# An antibody Fv against a bacterial cupin domain

The target is a bacterial cupin domain-containing protein, or one domain of it: MEKRNIFVHNIIESKEEVFEKIISDKNFFVERIISSGQRSAEGFWYNQEQSEWVIVLQGNAKIEFEDDVILELNVGDYVLIPPHKKHRVIETSQIEKTIWLAIHYFTDK

The starting Fv, heavy and light variable domains: VH: QVQLQQSGPDVVRPGVSVKISCKGSGYTSTDYLIHWVKQSHAKSLEWIGVINVDSDETKYNQKFKGKAAITVDKSSSTAYLELARLTSEDSAIYYCASGEDPETLDYWGQGTSVTVSS VL: DIVLTQSPATLSVTPGDSVSLSCRASQTIGNVLHWYQQKSHESPRLLIKYASTRVSGIPSRFSGSGSGTDFTLSINSVETEDFGMYFCQQYLISTLTFGAGTKLELK

In silico complex, binder last:
Amino acid sequence: MEKRNIFVHNIIESKEEVFEKIISDKNFFVERIISSGQRSAEGFWYNQEQSEWVIVLQGNAKIEFEDDVILELNVGDYVLIPPHKKHRVIETSQIEKTIWLAIHYFTDK
Amino acid sequence: QVQLQQSGPDVVRPGVSVKISCKGSGYTSTDYLIHWVKQSHAKSLEWIGVINVDSDETKYNQKFKGKAAITVDKSSSTAYLELARLTSEDSAIYYCASGEDPETLDYWGQGTSVTVSS
Amino acid sequence: DIVLTQSPATLSVTPGDSVSLSCRASQTIGNVLHWYQQKSHESPRLLIKYASTRVSGIPSRFSGSGSGTDFTLSINSVETEDFGMYFCQQYLISTLTFGAGTKLELK
Repeated sequence: MEKRNIFVHNIIESKEEVFEKIISDKNFFVERIISSGQRSAEGFWYNQEQSEWVIVLQGNAKIEFEDDVILELNVGDYVLIPPHKKHRVIETSQIEKTIWLAIHYFTDK
Repeated sequence: QVQLQQSGPDVVRPGVSVKISCKGSGYTSTDYLIHWVKQSHAKSLEWIGVINVDSDETKYNQKFKGKAAITVDKSSSTAYLELARLTSEDSAIYYCASGEDPETLDYWGQGTSVTVSS
Repeated sequence: DIVLTQSPATLSVTPGDSVSLSCRASQTIGNVLHWYQQKSHESPRLLIKYASTRVSGIPSRFSGSGSGTDFTLSINSVETEDFGMYFCQQYLISTLTFGAGTKLELK
């Protein structure tokens, strides 16, 4: 067993968010997401089959849902995004990297 | 070529406040960071905090909360550090610095000396 | 806060010597460690970023190595213009911190 730290990364600079799967299994996966101030791509929306529970561990962010709901997330804030709920990240911290932990899971077999 | 120009030195009495300016130039965007760093007599460096010039988002070293206030005037591209209720322990050189990313301090101002004299 | 411990505090050398300066982090920080030089009466200058990447314009005699908790700044064949203070710095989480510095001085 090797201890790892979710805040430790070797990312110098990236135009896009960086995703790292931590755990992968047939019914769920866990990933770390690192944002370096990225804003939403024009016209892009996530629309996924699985549920997603996501928490902000560092930084801050705003998630926009297709129904014009915007959630502000600060450190410790989390949200459960149901299957097929369109969403996108419209803002992340402009003074530090934003580090997210996301758990994706399927509710039906 | 990014340049940071700071205001001149201050000699002040205990109990007052001081406001130091840092004017940035040579940036291709207004979306950049200004950090403030204190250097004391022992030559040690202490980070005070950071501000994004465009968004006004700020973050402070907890040690300096209640002592320091960081603000920006977007129209003049000038960041400010205000130090409250000065004591002799606040006598130091104060630098502003800017990075090409949030984690580095690539460009530094010339420093502003603050002397608190009773 | 992540504490950076620099050693030695002072390093006395003759021009032409090769030297190594140590910075140790109180917890792993990956490669998120940066080195600065400060000459007398000057502002600090960024030398090395992300442990080993030399900044444009910095002489090749400066190099950095290490990852995790142990980092080294090496100066091959010290020149008289290199005397001064050297600081390491990190900003991985929470609070940006500096080491206490190593003074490089003429023997």

The site consists mostly of target loops. The heavy chain meets Asn60 and the stretch from Ser93 to Lys97, while the light chain lies along Phe7 to Ile12. Antibody residues are labelled heavy or light and numbered sequentially along each chain; unlabelled residues belong to the target. Every structure and every effect on binding described here comes from computation rather than experiment.

## 1. Light 93

The first candidate changes light isoleucine 93 to tyrosine, at a CDR-L3 position resting against Phe7. Predicted binding improves, and this becomes the running best. The tyrosine keeps the Phe7 contact and hydrogen-bonds to Asn5, while light Ser94 gains a bond to Gln58, heavy Glu103 bonds to His9 and heavy Pro102 meets Glu96. An aromatic ring plausibly suits Phe7 better than a branched aliphatic chain.

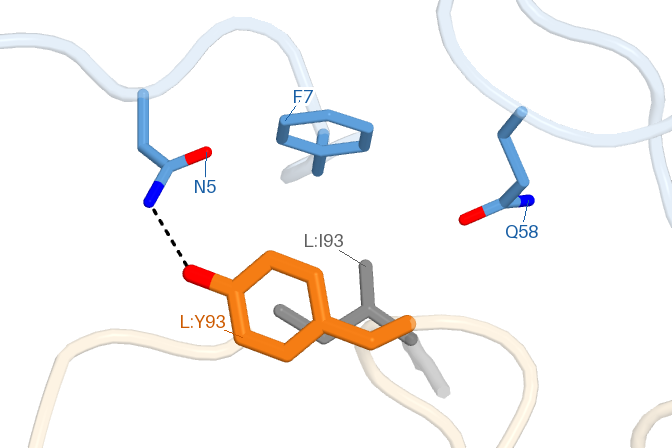
Light isoleucine 93 to tyrosine beside Asn5, Phe7 and Gln58, with the old side chain gray, the new one orange and target residues blue. Dashes in these pictures mark polar contacts in a single prediction; only those that persist from model to model count as bonds in the text.

## 2. Light 30 and 92

Light glycine 30 to arginine accompanies light leucine 92 to methionine. The glycine grazes Val8, His9 and Asn10; the leucine lies against Phe7 and Val8. The candidate ranks far lower and is dropped. Arginine reaches Val8, methionine trades Phe7 for His9, and light Asn31 stops packing against Asn10. A bulky replacement for glycine may disturb CDR-L1, though neither substitution is tested alone.

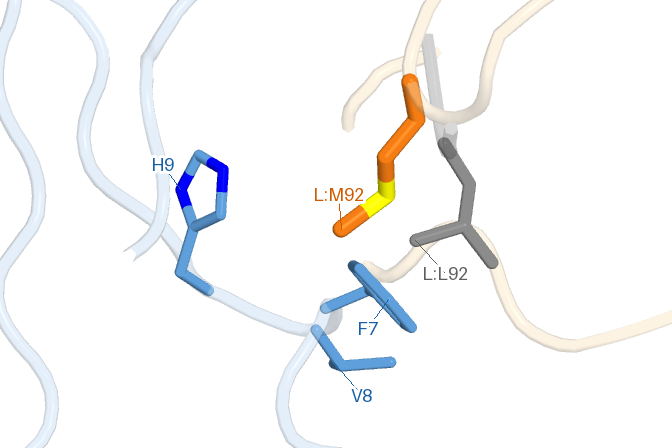
Light leucine 92 to methionine, with Phe7, Val8 and His9.

## 3. Heavy 52

Here the substitution is heavy asparagine 52 to serine. In CDR-H2, the asparagine leans on Gln94 and hydrogen-bonds to its backbone. Predicted binding is essentially unchanged, so asparagine stays. Serine also bonds to Gln94, suggesting that either small polar residue serves.

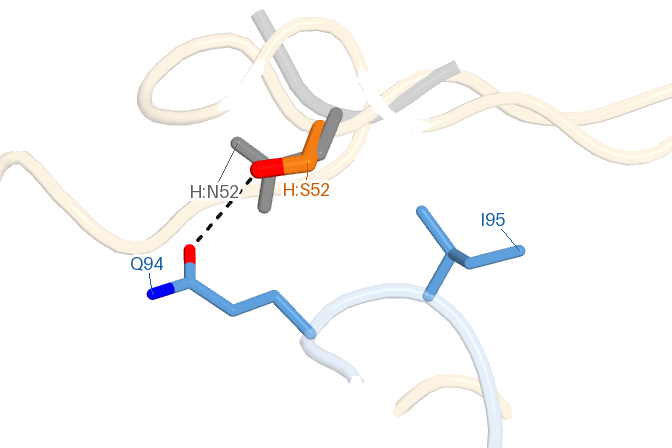
Heavy asparagine 52 to serine, with Gln94 and Ile95.

## 4. Heavy 33 and 102

This candidate combines heavy leucine 33 to asparagine with heavy proline 102 to threonine. The old residues touch Ile95 and Glu96, respectively. It ranks about level with the running best and is not kept. Both new side chains contact Ile95, and the threonine retains Glu96. The asparagine bonds to the Gln94 backbone as heavy Asn52 lets go of it, so gains and losses may cancel.

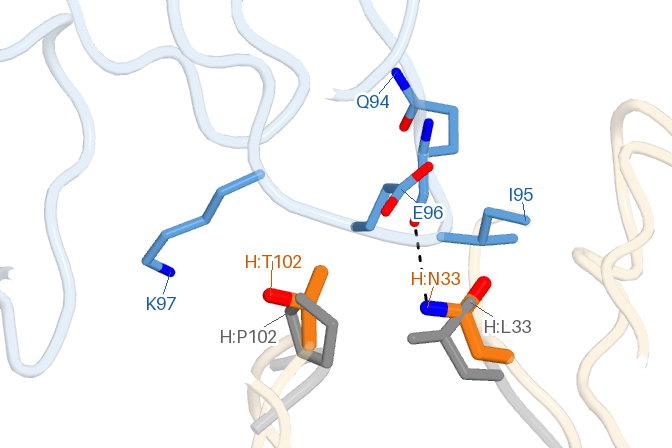
Heavy proline 102 to threonine and heavy leucine 33 to asparagine, with Gln94 through Lys97.

## 5. Heavy 50 and light 94

Heavy valine 50 to tryptophan is paired with light serine 94 to glutamine. The valine sits against Ile95, and the serine hydrogen-bonds to Gln58 and Glu96. Predicted binding falls sharply, and the pair is discarded. The modelled complex is too uncertain to read contacts from. Both replacements are larger, so crowding is a possible cause.

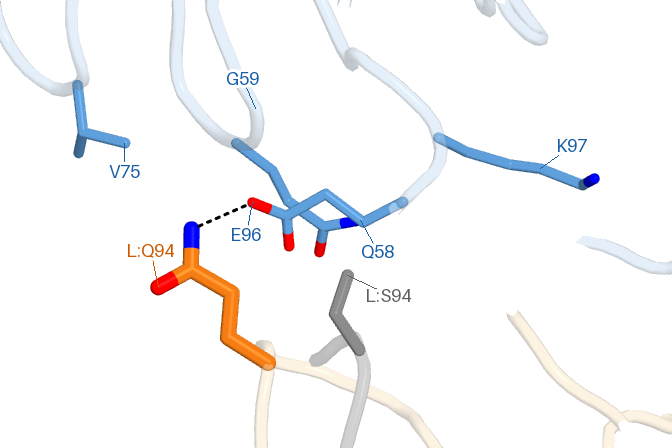
Light serine 94 to glutamine, with Gln58, Glu96 and Lys97.

## 6. Light 50

In CDR-L2, the substitution is light tyrosine 50 to asparagine. The tyrosine covers Ile12 and hydrogen-bonds to its backbone. The ranking barely moves, and the running best stands. Asparagine only brushes Ile11, which implies that the tyrosine's contacts contribute little.

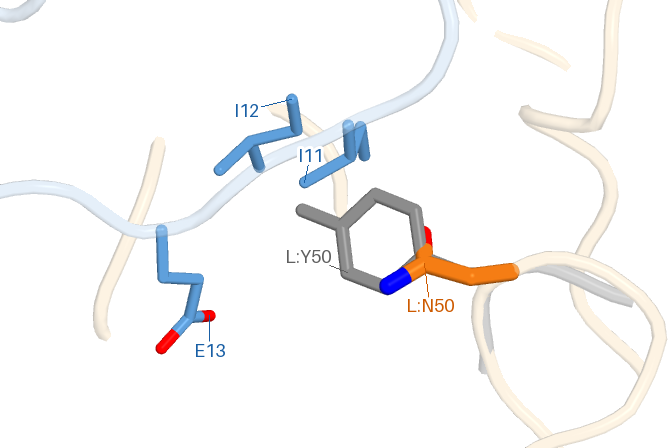
Light tyrosine 50 to asparagine, with Ile11, Ile12 and Glu13.

## 7. Heavy 58 and 103

Heavy threonine 58 to lysine comes with heavy glutamate 103 to asparagine. The threonine hardly reaches Ile95, whereas the glutamate forms a salt bridge with Lys97 and a hydrogen bond to His9. Predicted binding is reduced, and neither is retained. The lysine remains peripheral, the asparagine finds no stable partner, and light Ser94 loses its bonds to Gln58 and Glu96. Removing the charge opposite Lys97 is a likely contributor.

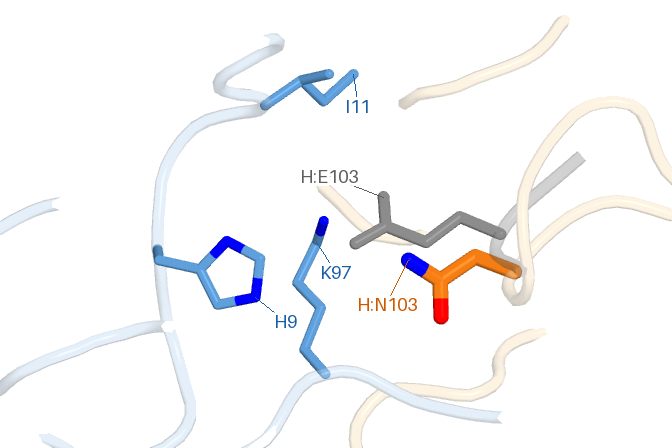
Heavy glutamate 103 to asparagine, with His9, Ile11 and Lys97.

## 8. Heavy 59 and light 50

The next pair is heavy lysine 59 to asparagine and light tyrosine 50 to phenylalanine. The lysine lies along Ile95, and the tyrosine holds Ile12 by packing and a backbone bond. This candidate ranks much lower and is set aside. Both packing contacts survive, but the bond to Ile12 goes, as does light Ser94's bond to Gln58. Since candidate 6 tolerates losing the tyrosine, suspicion falls on removing the lysine's charge near Glu96, its salt-bridge partner in the starting design.

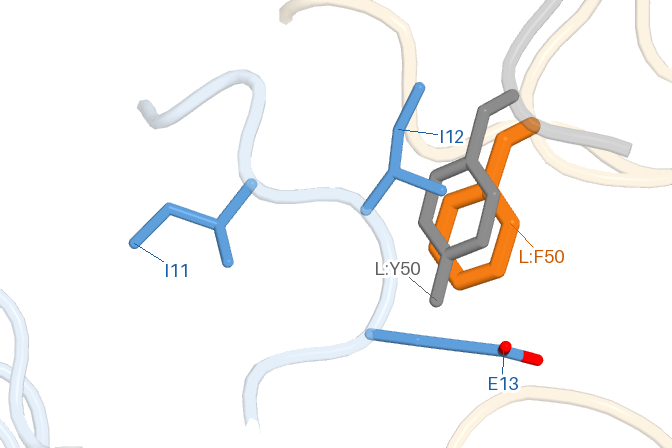
Light tyrosine 50 to phenylalanine, with Ile11, Ile12 and Glu13.

## 9. Heavy 101

In CDR-H3, the candidate changes heavy aspartate 101 to histidine, at a position just within reach of Ile12. Predicted binding holds steady, and aspartate remains. Histidine only skims Glu13. Light Tyr50 gains contact with Glu13 and heavy Glu103 loses its His9 bond, apparently with little net consequence.

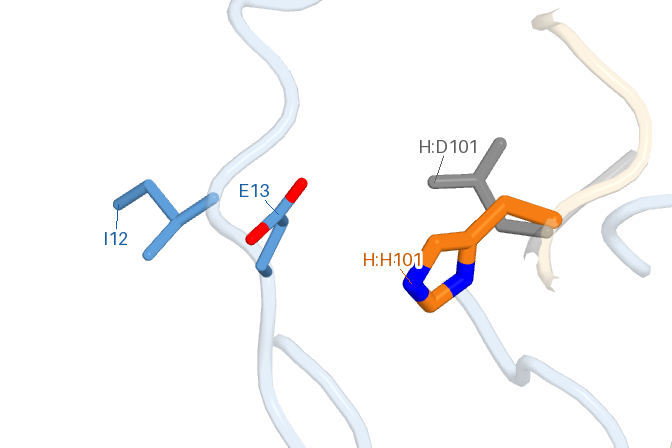
Heavy aspartate 101 to histidine, with Ile12 and Glu13.

## 10. Heavy 102 and light 50

Heavy proline 102 to methionine joins light tyrosine 50 to threonine. The proline touches only Glu96, while the tyrosine engages Ile12. The candidate ranks higher and becomes the running best.

Methionine spreads across Ser36, Gln94, Ile95, Glu96 and Lys97, whereas threonine makes only glancing contact with Asn10 and Ile12. Heavy Glu100 and heavy Asp101 also reach Glu13. The long, flexible methionine probably fills space that proline leaves empty, although this pairing does not isolate its effect.

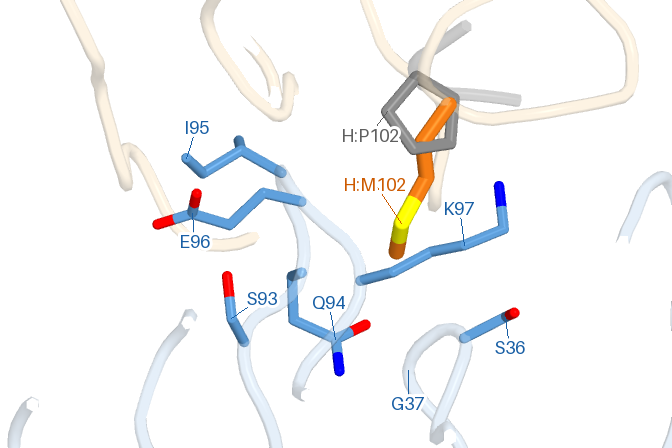
Heavy proline 102 to methionine, with Ser36 and Gln94 through Lys97.

## 11. Heavy 59 and 103

The substitutions are heavy lysine 59 to arginine and heavy glutamate 103 to tryptophan. The old residues form salt bridges with Glu96 and Lys97, respectively. Predicted binding weakens, so both stay as they were. Arginine keeps the charge but scarcely reaches Ile95 or Glu96. Tryptophan lies against Ile95 and bonds to its backbone, which seems insufficient to replace the lost charge pairs.

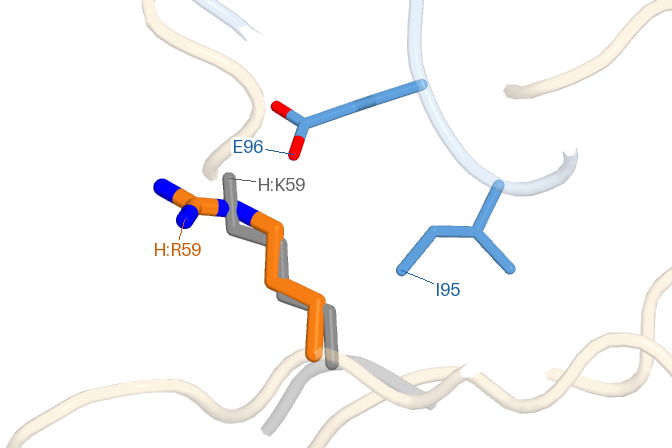
Heavy lysine 59 to arginine, with Ile95 and Glu96.

## 12. Heavy 102 and light 93

This candidate reverts heavy methionine 102 to proline and changes light tyrosine 93 to proline. The methionine spans Ser36 and Gln94 through Lys97, and the tyrosine rests on Phe7. It ranks far below the running best and is rejected. Heavy Pro102 reaches only Glu96, while light Pro93 still touches Phe7. Lost packing probably matters, and proline may also constrain CDR-L3 unfavorably.

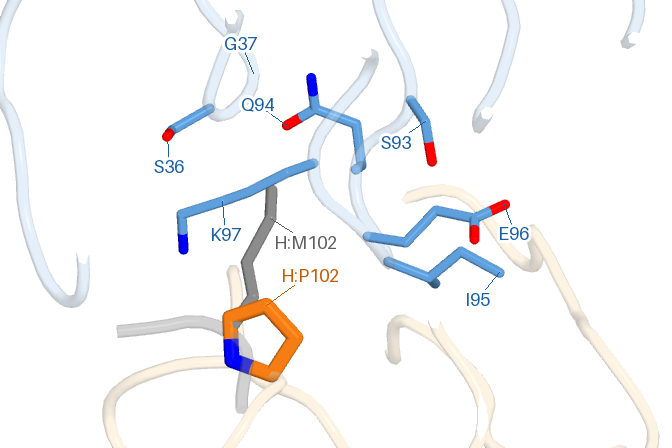
Heavy methionine 102 to proline, with Ser36 and Gln94 through Lys97.

## 13. Light 92

A single substitution, light leucine 92 to asparagine, replaces a side chain lying against Phe7 and Val8. There is no clear change in predicted binding, and leucine is kept. Asparagine only grazes Phe7 and His9. Light Asn31 regains Asn10 while heavy Lys59 loses its salt bridge, so either the leucine's packing is dispensable or shifts elsewhere compensate.

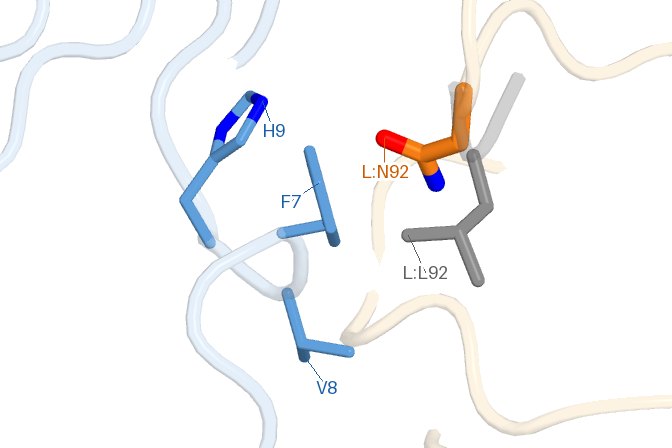
Light leucine 92 to asparagine, with Phe7, Val8 and His9.

## 14. Heavy 57 and light 92

Heavy glutamate 57 to serine is tried with light leucine 92 to aspartate. The glutamate hydrogen-bonds to Asn60, Ser93 and the Gln94 backbone; the leucine contacts Phe7 and Val8. Predicted binding is greatly reduced, and the running best stands. Serine touches only Ile95, aspartate is largely disengaged, and heavy Asp101 sits close to the like-charged Glu13. Because the similarly sized asparagine is tolerated at light 92, the lost hydrogen bonds are a likely cause, though aspartate's charge may add to the cost.

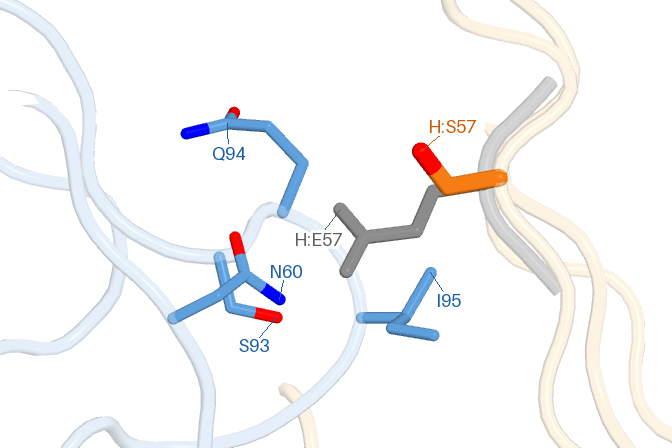
Heavy glutamate 57 to serine, with Asn60, Ser93, Gln94 and Ile95.

## 15. Heavy 33 and light 50

Here heavy leucine 33 to serine accompanies light threonine 50 to methionine. The leucine presses on Ile95, and the threonine skims Asn10 and Ile12. The candidate ranks about the same and is not adopted. Serine loosens the Ile95 contact, while methionine settles against Asn10 and Ile12. The effects may offset each other, or both positions may simply be permissive.

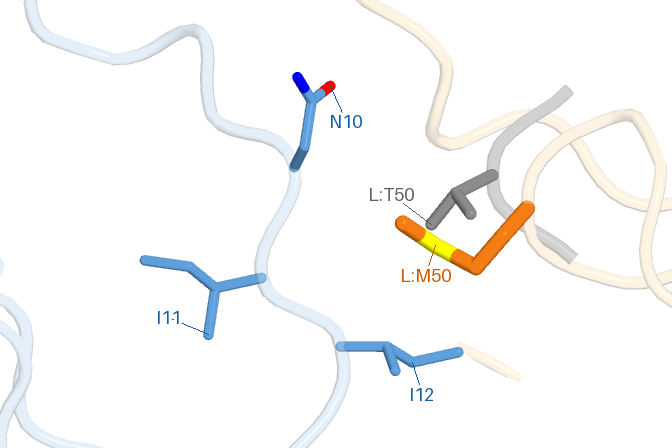
Light threonine 50 to methionine, with Asn10, Ile11 and Ile12.

## 16. Light 32 and 93

Light valine 32 to isoleucine is combined with light tyrosine 93 to phenylalanine. The valine, in CDR-L1, just reaches His9, and the tyrosine lies on Phe7. Predicted binding improves, making this the running best.

Isoleucine contacts His9, Asn10, Ile11 and Ile12, and neighboring light Asn31 recovers its packing and hydrogen bond with Asn10. Phenylalanine retains Phe7, suggesting that the ring matters more than the hydroxyl. Isoleucine's extra carbon plausibly tightens the fit, but the credit belongs to the pair.

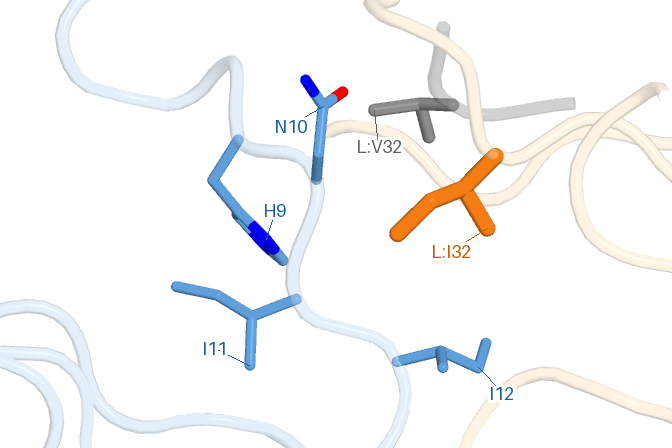
Light valine 32 to isoleucine, with His9 through Ile12.

## 17. Heavy 102 and light 31

This candidate carries heavy methionine 102 to isoleucine and light asparagine 31 to serine. The methionine covers Ser36 and Gln94 through Lys97; the asparagine packs against Asn10 and bonds to it through its own backbone. It ranks lower and is dropped. Serine keeps that bond and adds another in place of the packing, but isoleucine touches only Glu96. Hydrophobicity without methionine's reach appears insufficient, although the serine could share the blame.

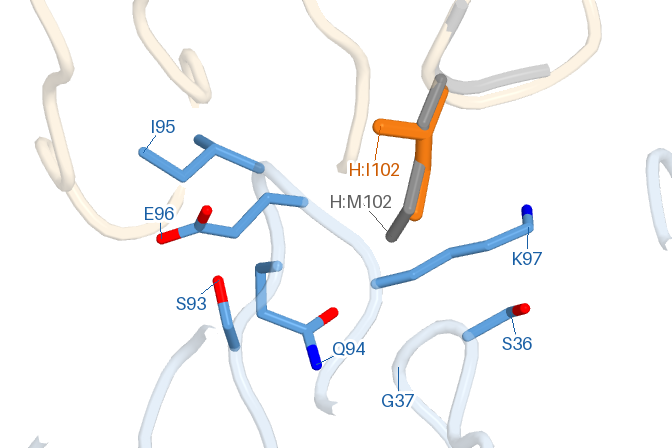
Heavy methionine 102 to isoleucine, with Ser36 and Gln94 through Lys97.

## 18. Heavy 57

The substitution is heavy glutamate 57 to lysine, at the position that bonds to Asn60, Ser93 and the Gln94 backbone. Predicted binding is reduced, and glutamate stays. Lysine makes none of those bonds and merely brushes Ile95. As with serine in candidate 14, the likely problem is the missing carboxylate, which can accept several hydrogen bonds at once.

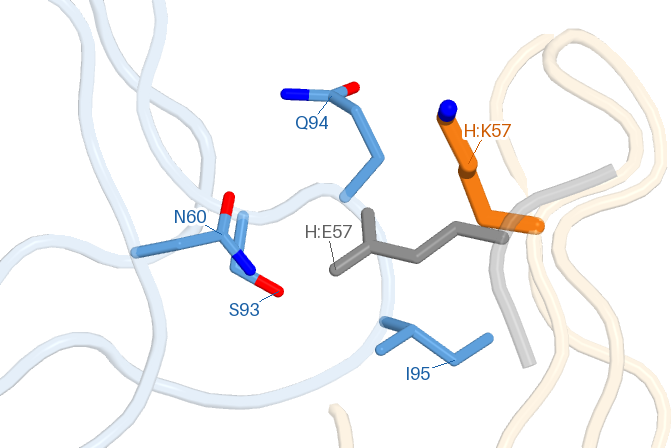
Heavy glutamate 57 to lysine, with Asn60, Ser93, Gln94 and Ile95.

## The best design and what the target favors

Candidate 16 is the best overall: VH: QVQLQQSGPDVVRPGVSVKISCKGSGYTSTDYLIHWVKQSHAKSLEWIGVINVDSDETKYNQKFKGKAAITVDKSSSTAYLELARLTSEDSAIYYCASGEDMETLDYWGQGTSVTVSS VL: DIVLTQSPATLSVTPGDSVSLSCRASQTIGNILHWYQQKSHESPRLLIKTASTRVSGIPSRFSGSGSGTDFTLSINSVETEDFGMYFCQQYLFSTLTFGAGTKLELK

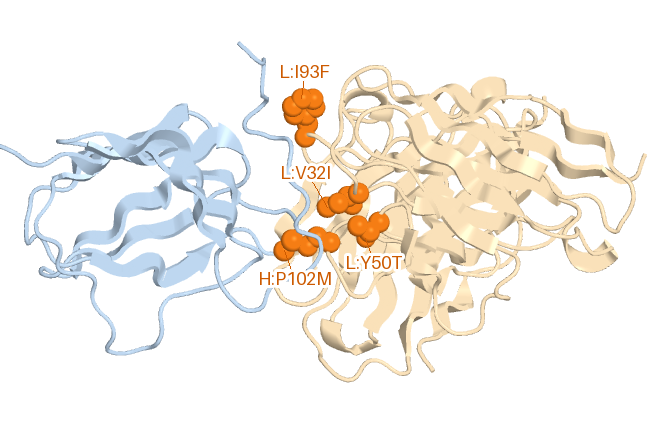
The whole final complex, with the target pale blue, the binder pale orange and side chains that differ from the start as orange spheres.

It differs from the start by heavy Met102 and light Ile32, Thr50 and Phe93. It ranks far higher, and its interface is predicted with confidence.

Along the Ser93 to Lys97 loop, the predictions favor a long, flexible, nonpolar side chain at heavy 102 and a hydrogen-bond-accepting glutamate at heavy 57, the clearest preference tested alone. They also favor heavy Lys59 opposite Glu96 and heavy Glu103 opposite Lys97, though that evidence comes from paired substitutions. Along Phe7 to Ile12, they favor an aromatic ring at light 93 and isoleucine at light 32.

Heavy 33, 52 and 101 and light 50 accept alternatives with little predicted change, and light 92 accepts asparagine. The predictions argue against losing methionine's reach at heavy 102 or replacing the charged residues at heavy 57, 59 and 103. Enlarging heavy 50, light 30 or light 94, or placing proline at light 93, also warrants caution: each appears in a pair that ranks far lower.